The target was cobyrinic acid a,c-diamide synthase from Alphaproteobacteria, or possibly one domain of it. The site spanned a glycine-rich loop near the N-terminus, neighbouring loops and helices, and a helical patch rich in alanine and methionine.

Target sequence: MTAKTVAIAQQKGGAGKTTIAVQLGVAWALAGYRVAMLDVDPQGSMSAWHGLRKTAGTVPALFVGDIPGWKLSTEIDRLKNDYDVLLLDTPPHAETDARVAVRAASLILVPLQPSPVDLWATKPTLELAKREKGAALLLLNRAPARGKLLDHVRARISEEGLPLARTVLGNRSAFAASMMEGKGVVETHPKSAAATEIQELAEEIGAILTLTRRQAAE

Starting nanobody (VHH): QVQLQESGGGLVQAGGSLRLSCAASGSTSSITVMGWYRQAPGKEREFVAAISNDGETNYRDSVKGRFTISRDNAKNTVYLQMNSLKPEDTAVYYCAAFVDIGSRQALYWGQGTQVTVSS

Every statement about binding here rests on computed assessment of predicted structures, with neither structures nor outcomes measured. Each design was built on and compared with the best so far, called the reference. Numbering is sequential along each chain and follows no antibody scheme.

## Design 1

The swaps p.Gly102Glu and p.Arg104Trp changed CDR3, where Gly102 had shared a backbone hydrogen bond with target Gly14 and Arg104 had rested against target Gln43. Introduced into the reference, they impaired predicted binding. No reliable pose emerged, and neither swap could be blamed individually.

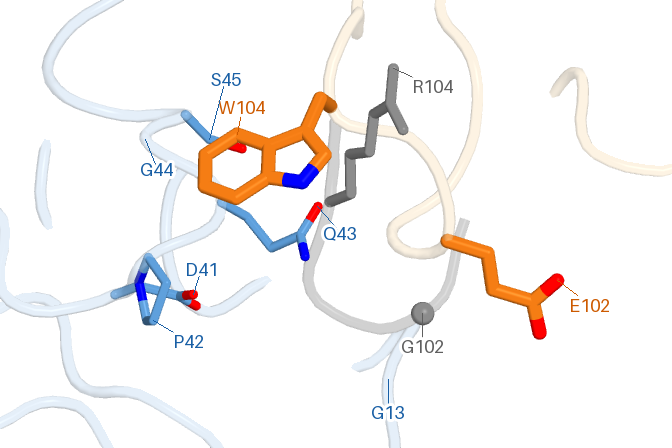
The swaps p.Arg104Trp and p.Gly102Glu are overlaid on the earlier pose, with old side chains gray, new ones orange and target residues, including Asp41 and Gln43, blue. These views use one predicted model apiece and draw its polar contacts as dashes; a bond that most other predictions lack is treated as absent in the text.

## Design 2

This design paired p.Phe98Tyr with p.Ser103Arg in CDR3. Phe98 had lain against target Ala176, Met179 and Met180, while Ser103 had hydrogen-bonded to target Asp41. In the prediction, the pair seemed to hurt binding. The binder's placement was too uncertain to show why.

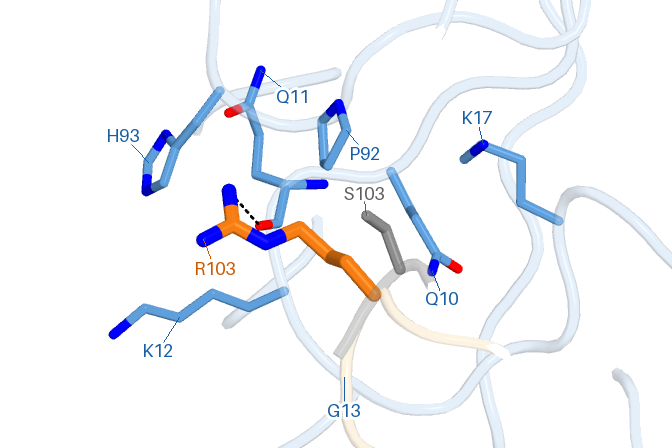
The swap p.Ser103Arg is shown near target Lys12, Lys17 and Pro92.

## Design 3

The swaps p.Thr57Leu and p.Leu107Val replaced a CDR2 threonine that had grazed target Ser173 and a CDR3 leucine that had leaned on target Met180. Together they undermined the modelled interaction. New contacts could not be assigned, though the shorter valine may have lost hydrophobic contact.

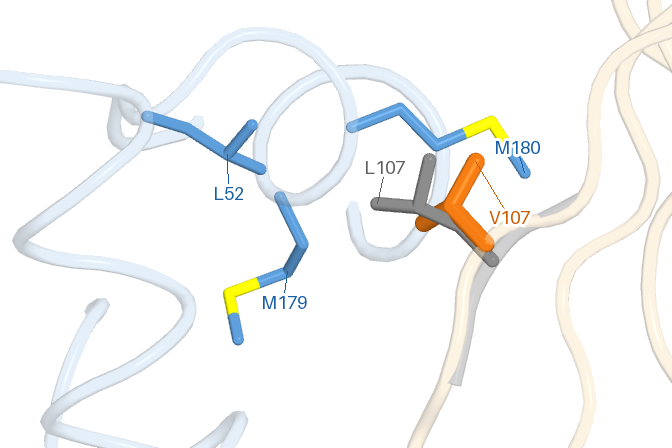
The swap p.Leu107Val is overlaid on the earlier pose beside target Leu52, Met179 and Met180.

## Design 4

Here p.Phe98Tyr came alone, adding a hydroxyl to the ring that had met target Ala176, Met179 and Met180. With this swap, the complex was expected to be less stable. The pose was unreliable, but burying a polar group among nonpolar side chains was a plausible cost.

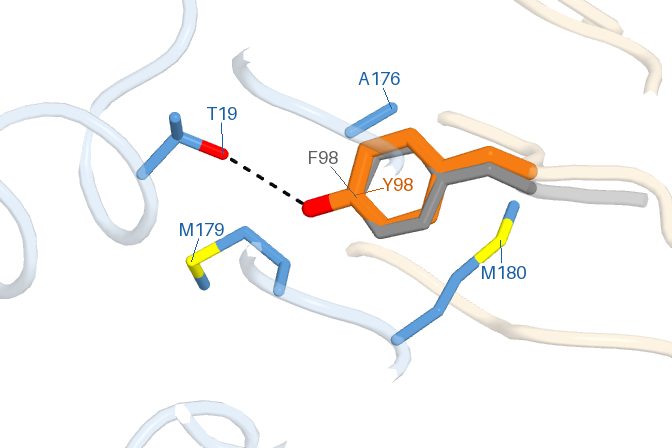
The swap p.Phe98Tyr is shown with target Ala176, Met179 and Met180.

## Design 5

In CDR1, p.Val33Tyr replaced a valine nestled against target Ser173 and Ala176. According to the prediction, the binder became worse at holding the target. It could not be placed confidently, perhaps because the ring needed more room than valine.

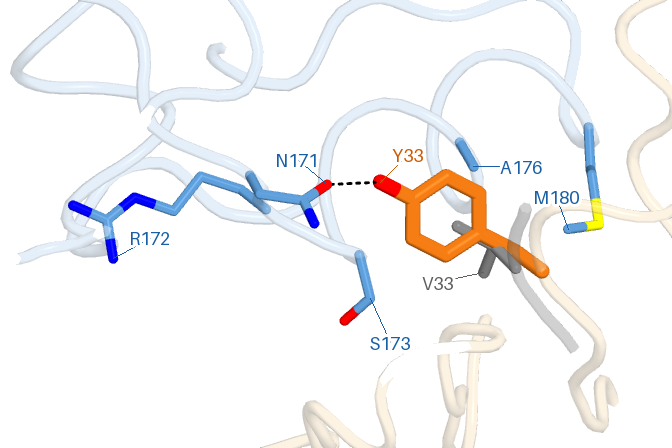
The swap p.Val33Tyr is shown with target Ser173, Ala176 and Met180.

## Design 6

In CDR2, p.Glu56Ser shortened a residue that had hydrogen-bonded to the backbone and side chain of target Ser173. Placed in the reference, it greatly boosted predicted binding and was carried forward.

Ser56 still bonded to target Ser173, and the pose shifted. Binder Val33 traded target Ser173 for Met180. Framework Tyr37 moved its hydrogen bond from the backbone of target Ala177 to that of Met180, and its packing from target Met180 to Leu52. The short, neutral side chain probably let the whole binding face settle better.

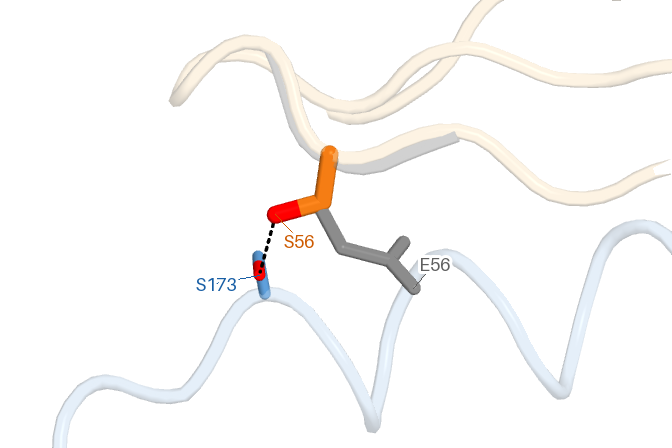
The swap p.Glu56Ser is shown beside target Ser173, with the old binder overlaid on the new pose.

## Design 7

The swap p.Phe98Ser removed the CDR3 ring that now lay against target Leu52, Met179 and Met180. It appeared to hurt computed binding severely. No dependable pose remained. Alongside the tyrosine result, this suggested that the position needed both bulk and nonpolar character.

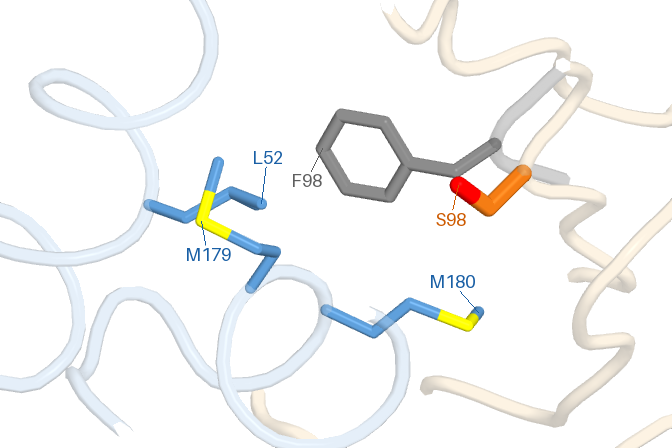
The swap p.Phe98Ser is shown with target Leu52, Met179 and Met180.

## Design 8

This design combined p.Asn58Trp in CDR2 with p.Ala97Met in CDR3. Asn58 had hydrogen-bonded to target Glu181, and Ala97 had only brushed target Met180. The pair badly undermined the predicted interaction. The pose was uncertain, and either larger side chain might have caused crowding.

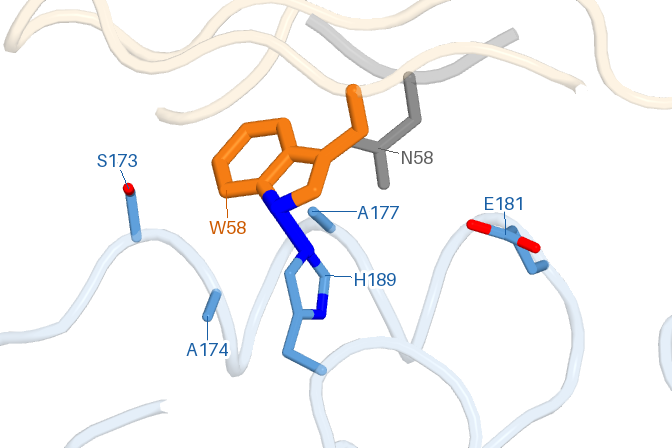
The swap p.Asn58Trp is shown with target Ala177, Glu181 and His189.

## Design 9

The swaps p.Ser52Arg and p.Ala97Leu enlarged residues with only marginal contacts, CDR2 Ser52 with target Ser173 and Ala177, and CDR3 Ala97 with target Met180. With both in place, the complex was expected to be far less stable. No trustworthy arrangement was found, and light contact may not have meant spare room.

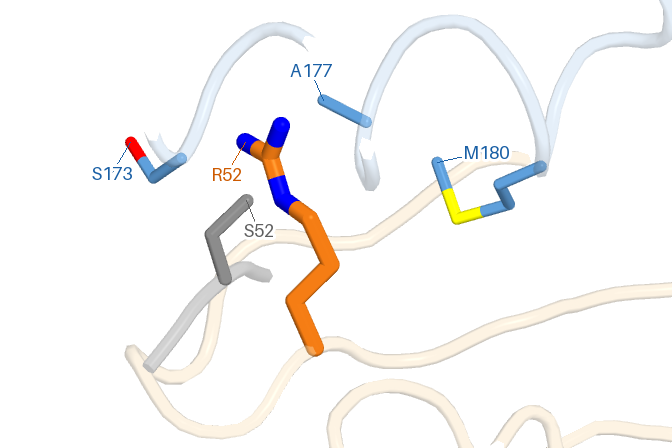
The swap p.Ser52Arg is shown with target Ser173, Ala177 and Met180.

## Design 10

In CDR3, p.Ala96Phe accompanied p.Arg104Pro. Ala96 had touched target Met180, while Arg104 had lain along target Asp41, Gln43 and Pro92, forming a salt bridge with the aspartate. The prediction made this binder much worse at holding the target. Its contacts were unresolved, leaving crowding by phenylalanine, the lost charge and proline's rigid backbone as possible causes.

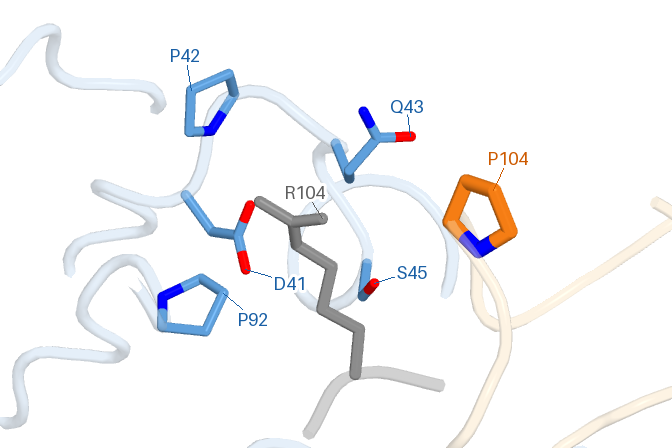
The swap p.Arg104Pro is overlaid on the earlier pose beside target Asp41, Gln43 and Pro92.

## Design 11

The swap p.Gln105Glu put a charge on a CDR3 residue that had hydrogen-bonded to target Thr19 and, through its own backbone, to target Ser45. Added to the reference, it boosted predicted binding and was kept.

Glu105 retained those bonds, fitted against target Gly16, Thr18 and Thr19, and gained hydrogen bonds to the backbone of target Lys17 and Thr18. Elsewhere, binder Asn58 lost its bond to target Glu181. The target's glycine-rich stretch resembles a phosphate-binding loop, so its backbone NH groups probably suited a carboxylate better than a neutral amide.

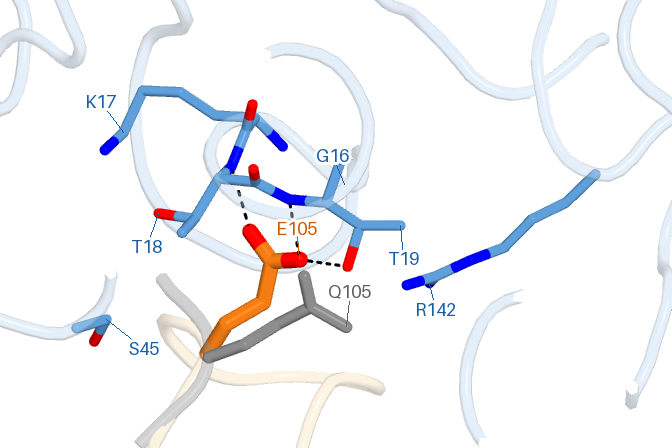
The swap p.Gln105Glu is shown with target Gly16, Lys17, Thr18 and Thr19.

## Design 12

This design joined p.Thr32Leu in CDR1 with p.Asp100Gly in CDR3. Thr32 had scarcely reached target Ala176, whereas Asp100 had held target Arg142 through a salt bridge and a backbone hydrogen bond. The pair seemed to help modelled binding, and both swaps entered the reference.

Leu32 sat against target Ala176, while Gly100 gave up target Arg142 and merely skimmed Gly14. Better nonpolar contact, a freer loop or less negative charge near binder Glu105 might have outweighed that loss, but neither swap was tested alone.

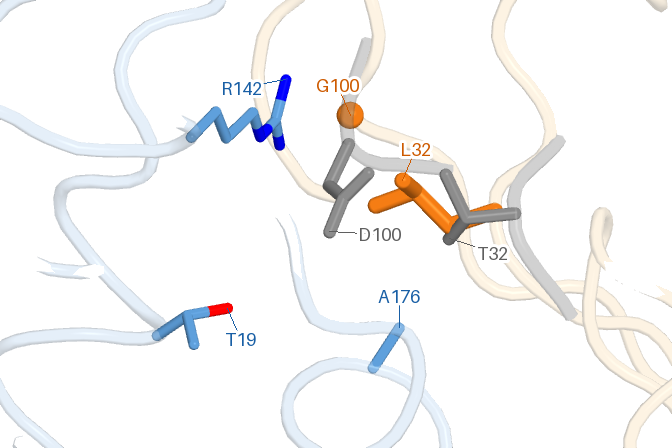
The swaps p.Asp100Gly and p.Thr32Leu are shown with target Thr19, Arg142 and Ala176.

## Design 13

The swap p.Gly100Gln restored a side chain where glycine had skimmed target Gly14. By prediction, the binder was about as good at holding the target, and the reference stayed.

Gln100 contacted target Gly14 and hydrogen-bonded to target Arg142, and framework Phe47 reached target Met180. However, binder Ser103 lost its backbone bond to target Gly14, and binder Arg104 left target Pro92. The gains and losses apparently cancelled.

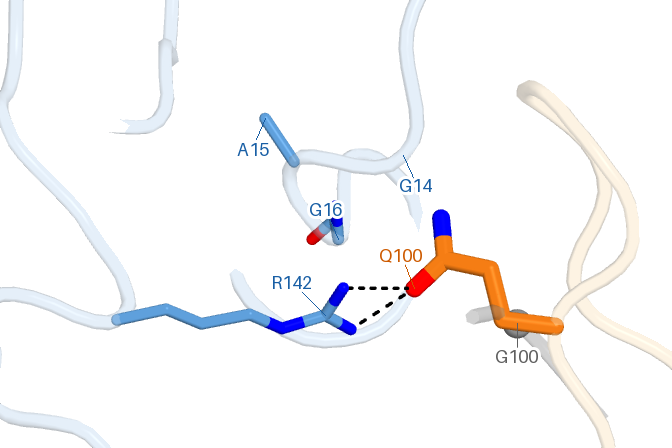
The swap p.Gly100Gln is shown with target Gly14 and Arg142.

## Design 14

Here p.Ala50Ile came with p.Glu105Leu. CDR2 Ala50 had grazed target Met180, and CDR3 Glu105 had engaged target Gly16 through Thr19. Carrying both swaps, the binder was expected to form a less stable complex.

Ile50 met target Ala177, Met180 and Glu181. Leu105 touched target Met179 and kept the backbone bond to target Ser45, but lost the bonds to target Lys17 through Thr19. Among other shifts, binder Ser56 released target Ser173. The added packing probably could not repay the lost hydrogen bonds, though the swaps were not separated.

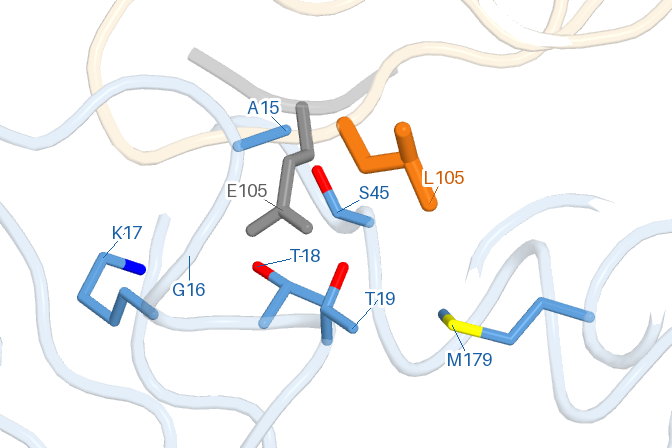
The swap p.Glu105Leu is shown with target Lys17, Thr18, Thr19 and Met179.

## Design 15

The swap p.Gly100Trp placed a large ring where glycine had made only faint contact with target Gly14. According to the prediction, the binder held the target less well.

Trp100 covered target Gly14, Ala15, Gly16 and Arg142. The backbone bond to target Gly14 passed from binder Ser103 to Gly102, and binder Arg104 lost its salt bridge with target Asp41. The bulk likely displaced CDR3 from more useful contacts.

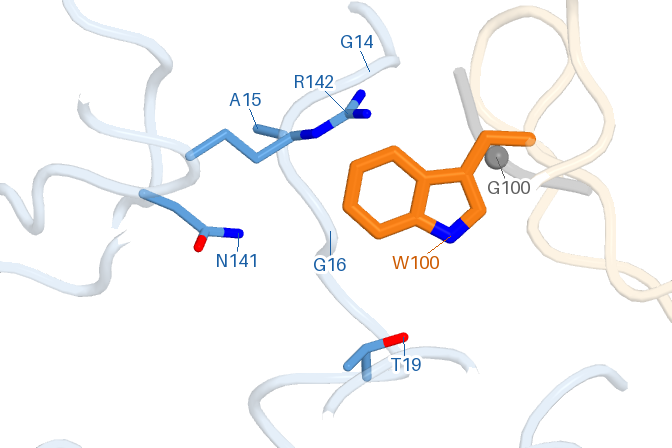
The swap p.Gly100Trp is shown with target Gly14, Ala15, Gly16 and Arg142.

## Design 16

In CDR2, p.Asn58Asp altered a residue only loosely touching target Ala177, Glu181 and His189. Introduced into the reference, it left predicted binding essentially unaltered and was not kept. Asp58 hydrogen-bonded to target His189 but sat near the like charge of target Glu181, which may have offset the gain.

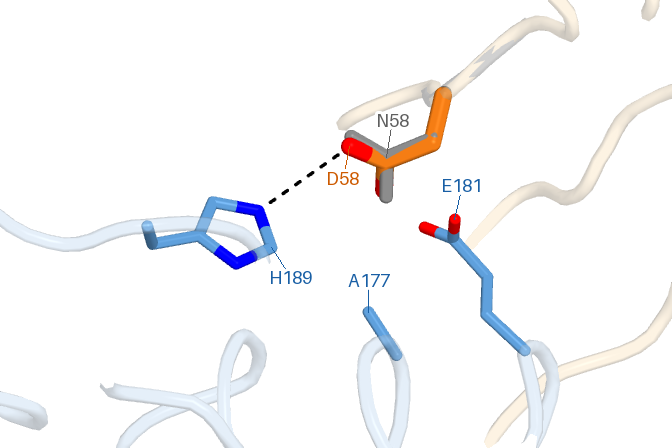
The swap p.Asn58Asp is shown with target Ala177, Glu181 and His189.

## The resulting binder

The best design, Design 12, carried p.Thr32Leu, p.Glu56Ser, p.Asp100Gly and p.Gln105Glu. It had a confidently modelled interface and was predicted to bind far better than the start.

Final sequence: QVQLQESGGGLVQAGGSLRLSCAASGSTSSILVMGWYRQAPGKEREFVAAISNDGSTNYRDSVKGRFTISRDNAKNTVYLQMNSLKPEDTAVYYCAAFVGIGSREALYWGQGTQVTVSS

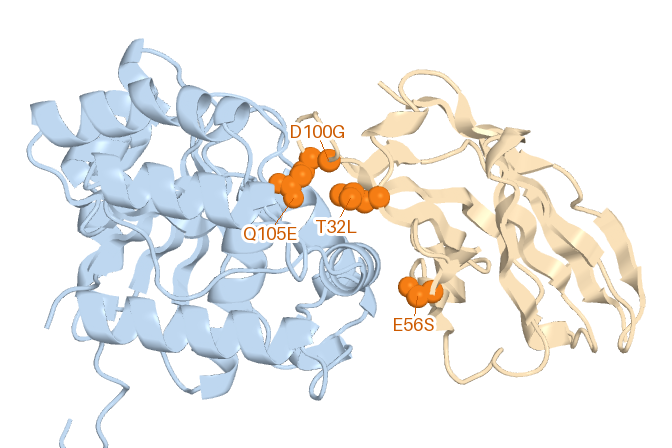
The whole final complex is shown with the target pale blue, the binder pale orange and side chains that differ from the start as orange spheres.

The predictions favored a carboxylate at binder position 105, facing the backbone of target Lys17 through Thr19. Beside it, binder Ser103 made a backbone bond to target Gly14, and binder Arg104 paired with target Asp41. At the helical patch, they favored a nonpolar ring at binder position 98 against target Ala176 and Met179, a compact valine at 33, and a short hydrogen-bonding residue at 56 beside target Ser173. Binder Leu32 and Ala96 added packing there, while binder Tyr37, Leu107 and Trp109 gathered around target Leu52.

On the binder, position 100 accepted glycine or glutamine, and position 58 asparagine or aspartate. The predictions disfavored tyrosine or serine at 98, tyrosine at 33 and tryptophan at 100. Paired swaps that enlarged Ala50, Ser52, Ala96 or Ala97, or replaced Arg104 or Glu105, also fared worse, although their individual costs remained uncertain.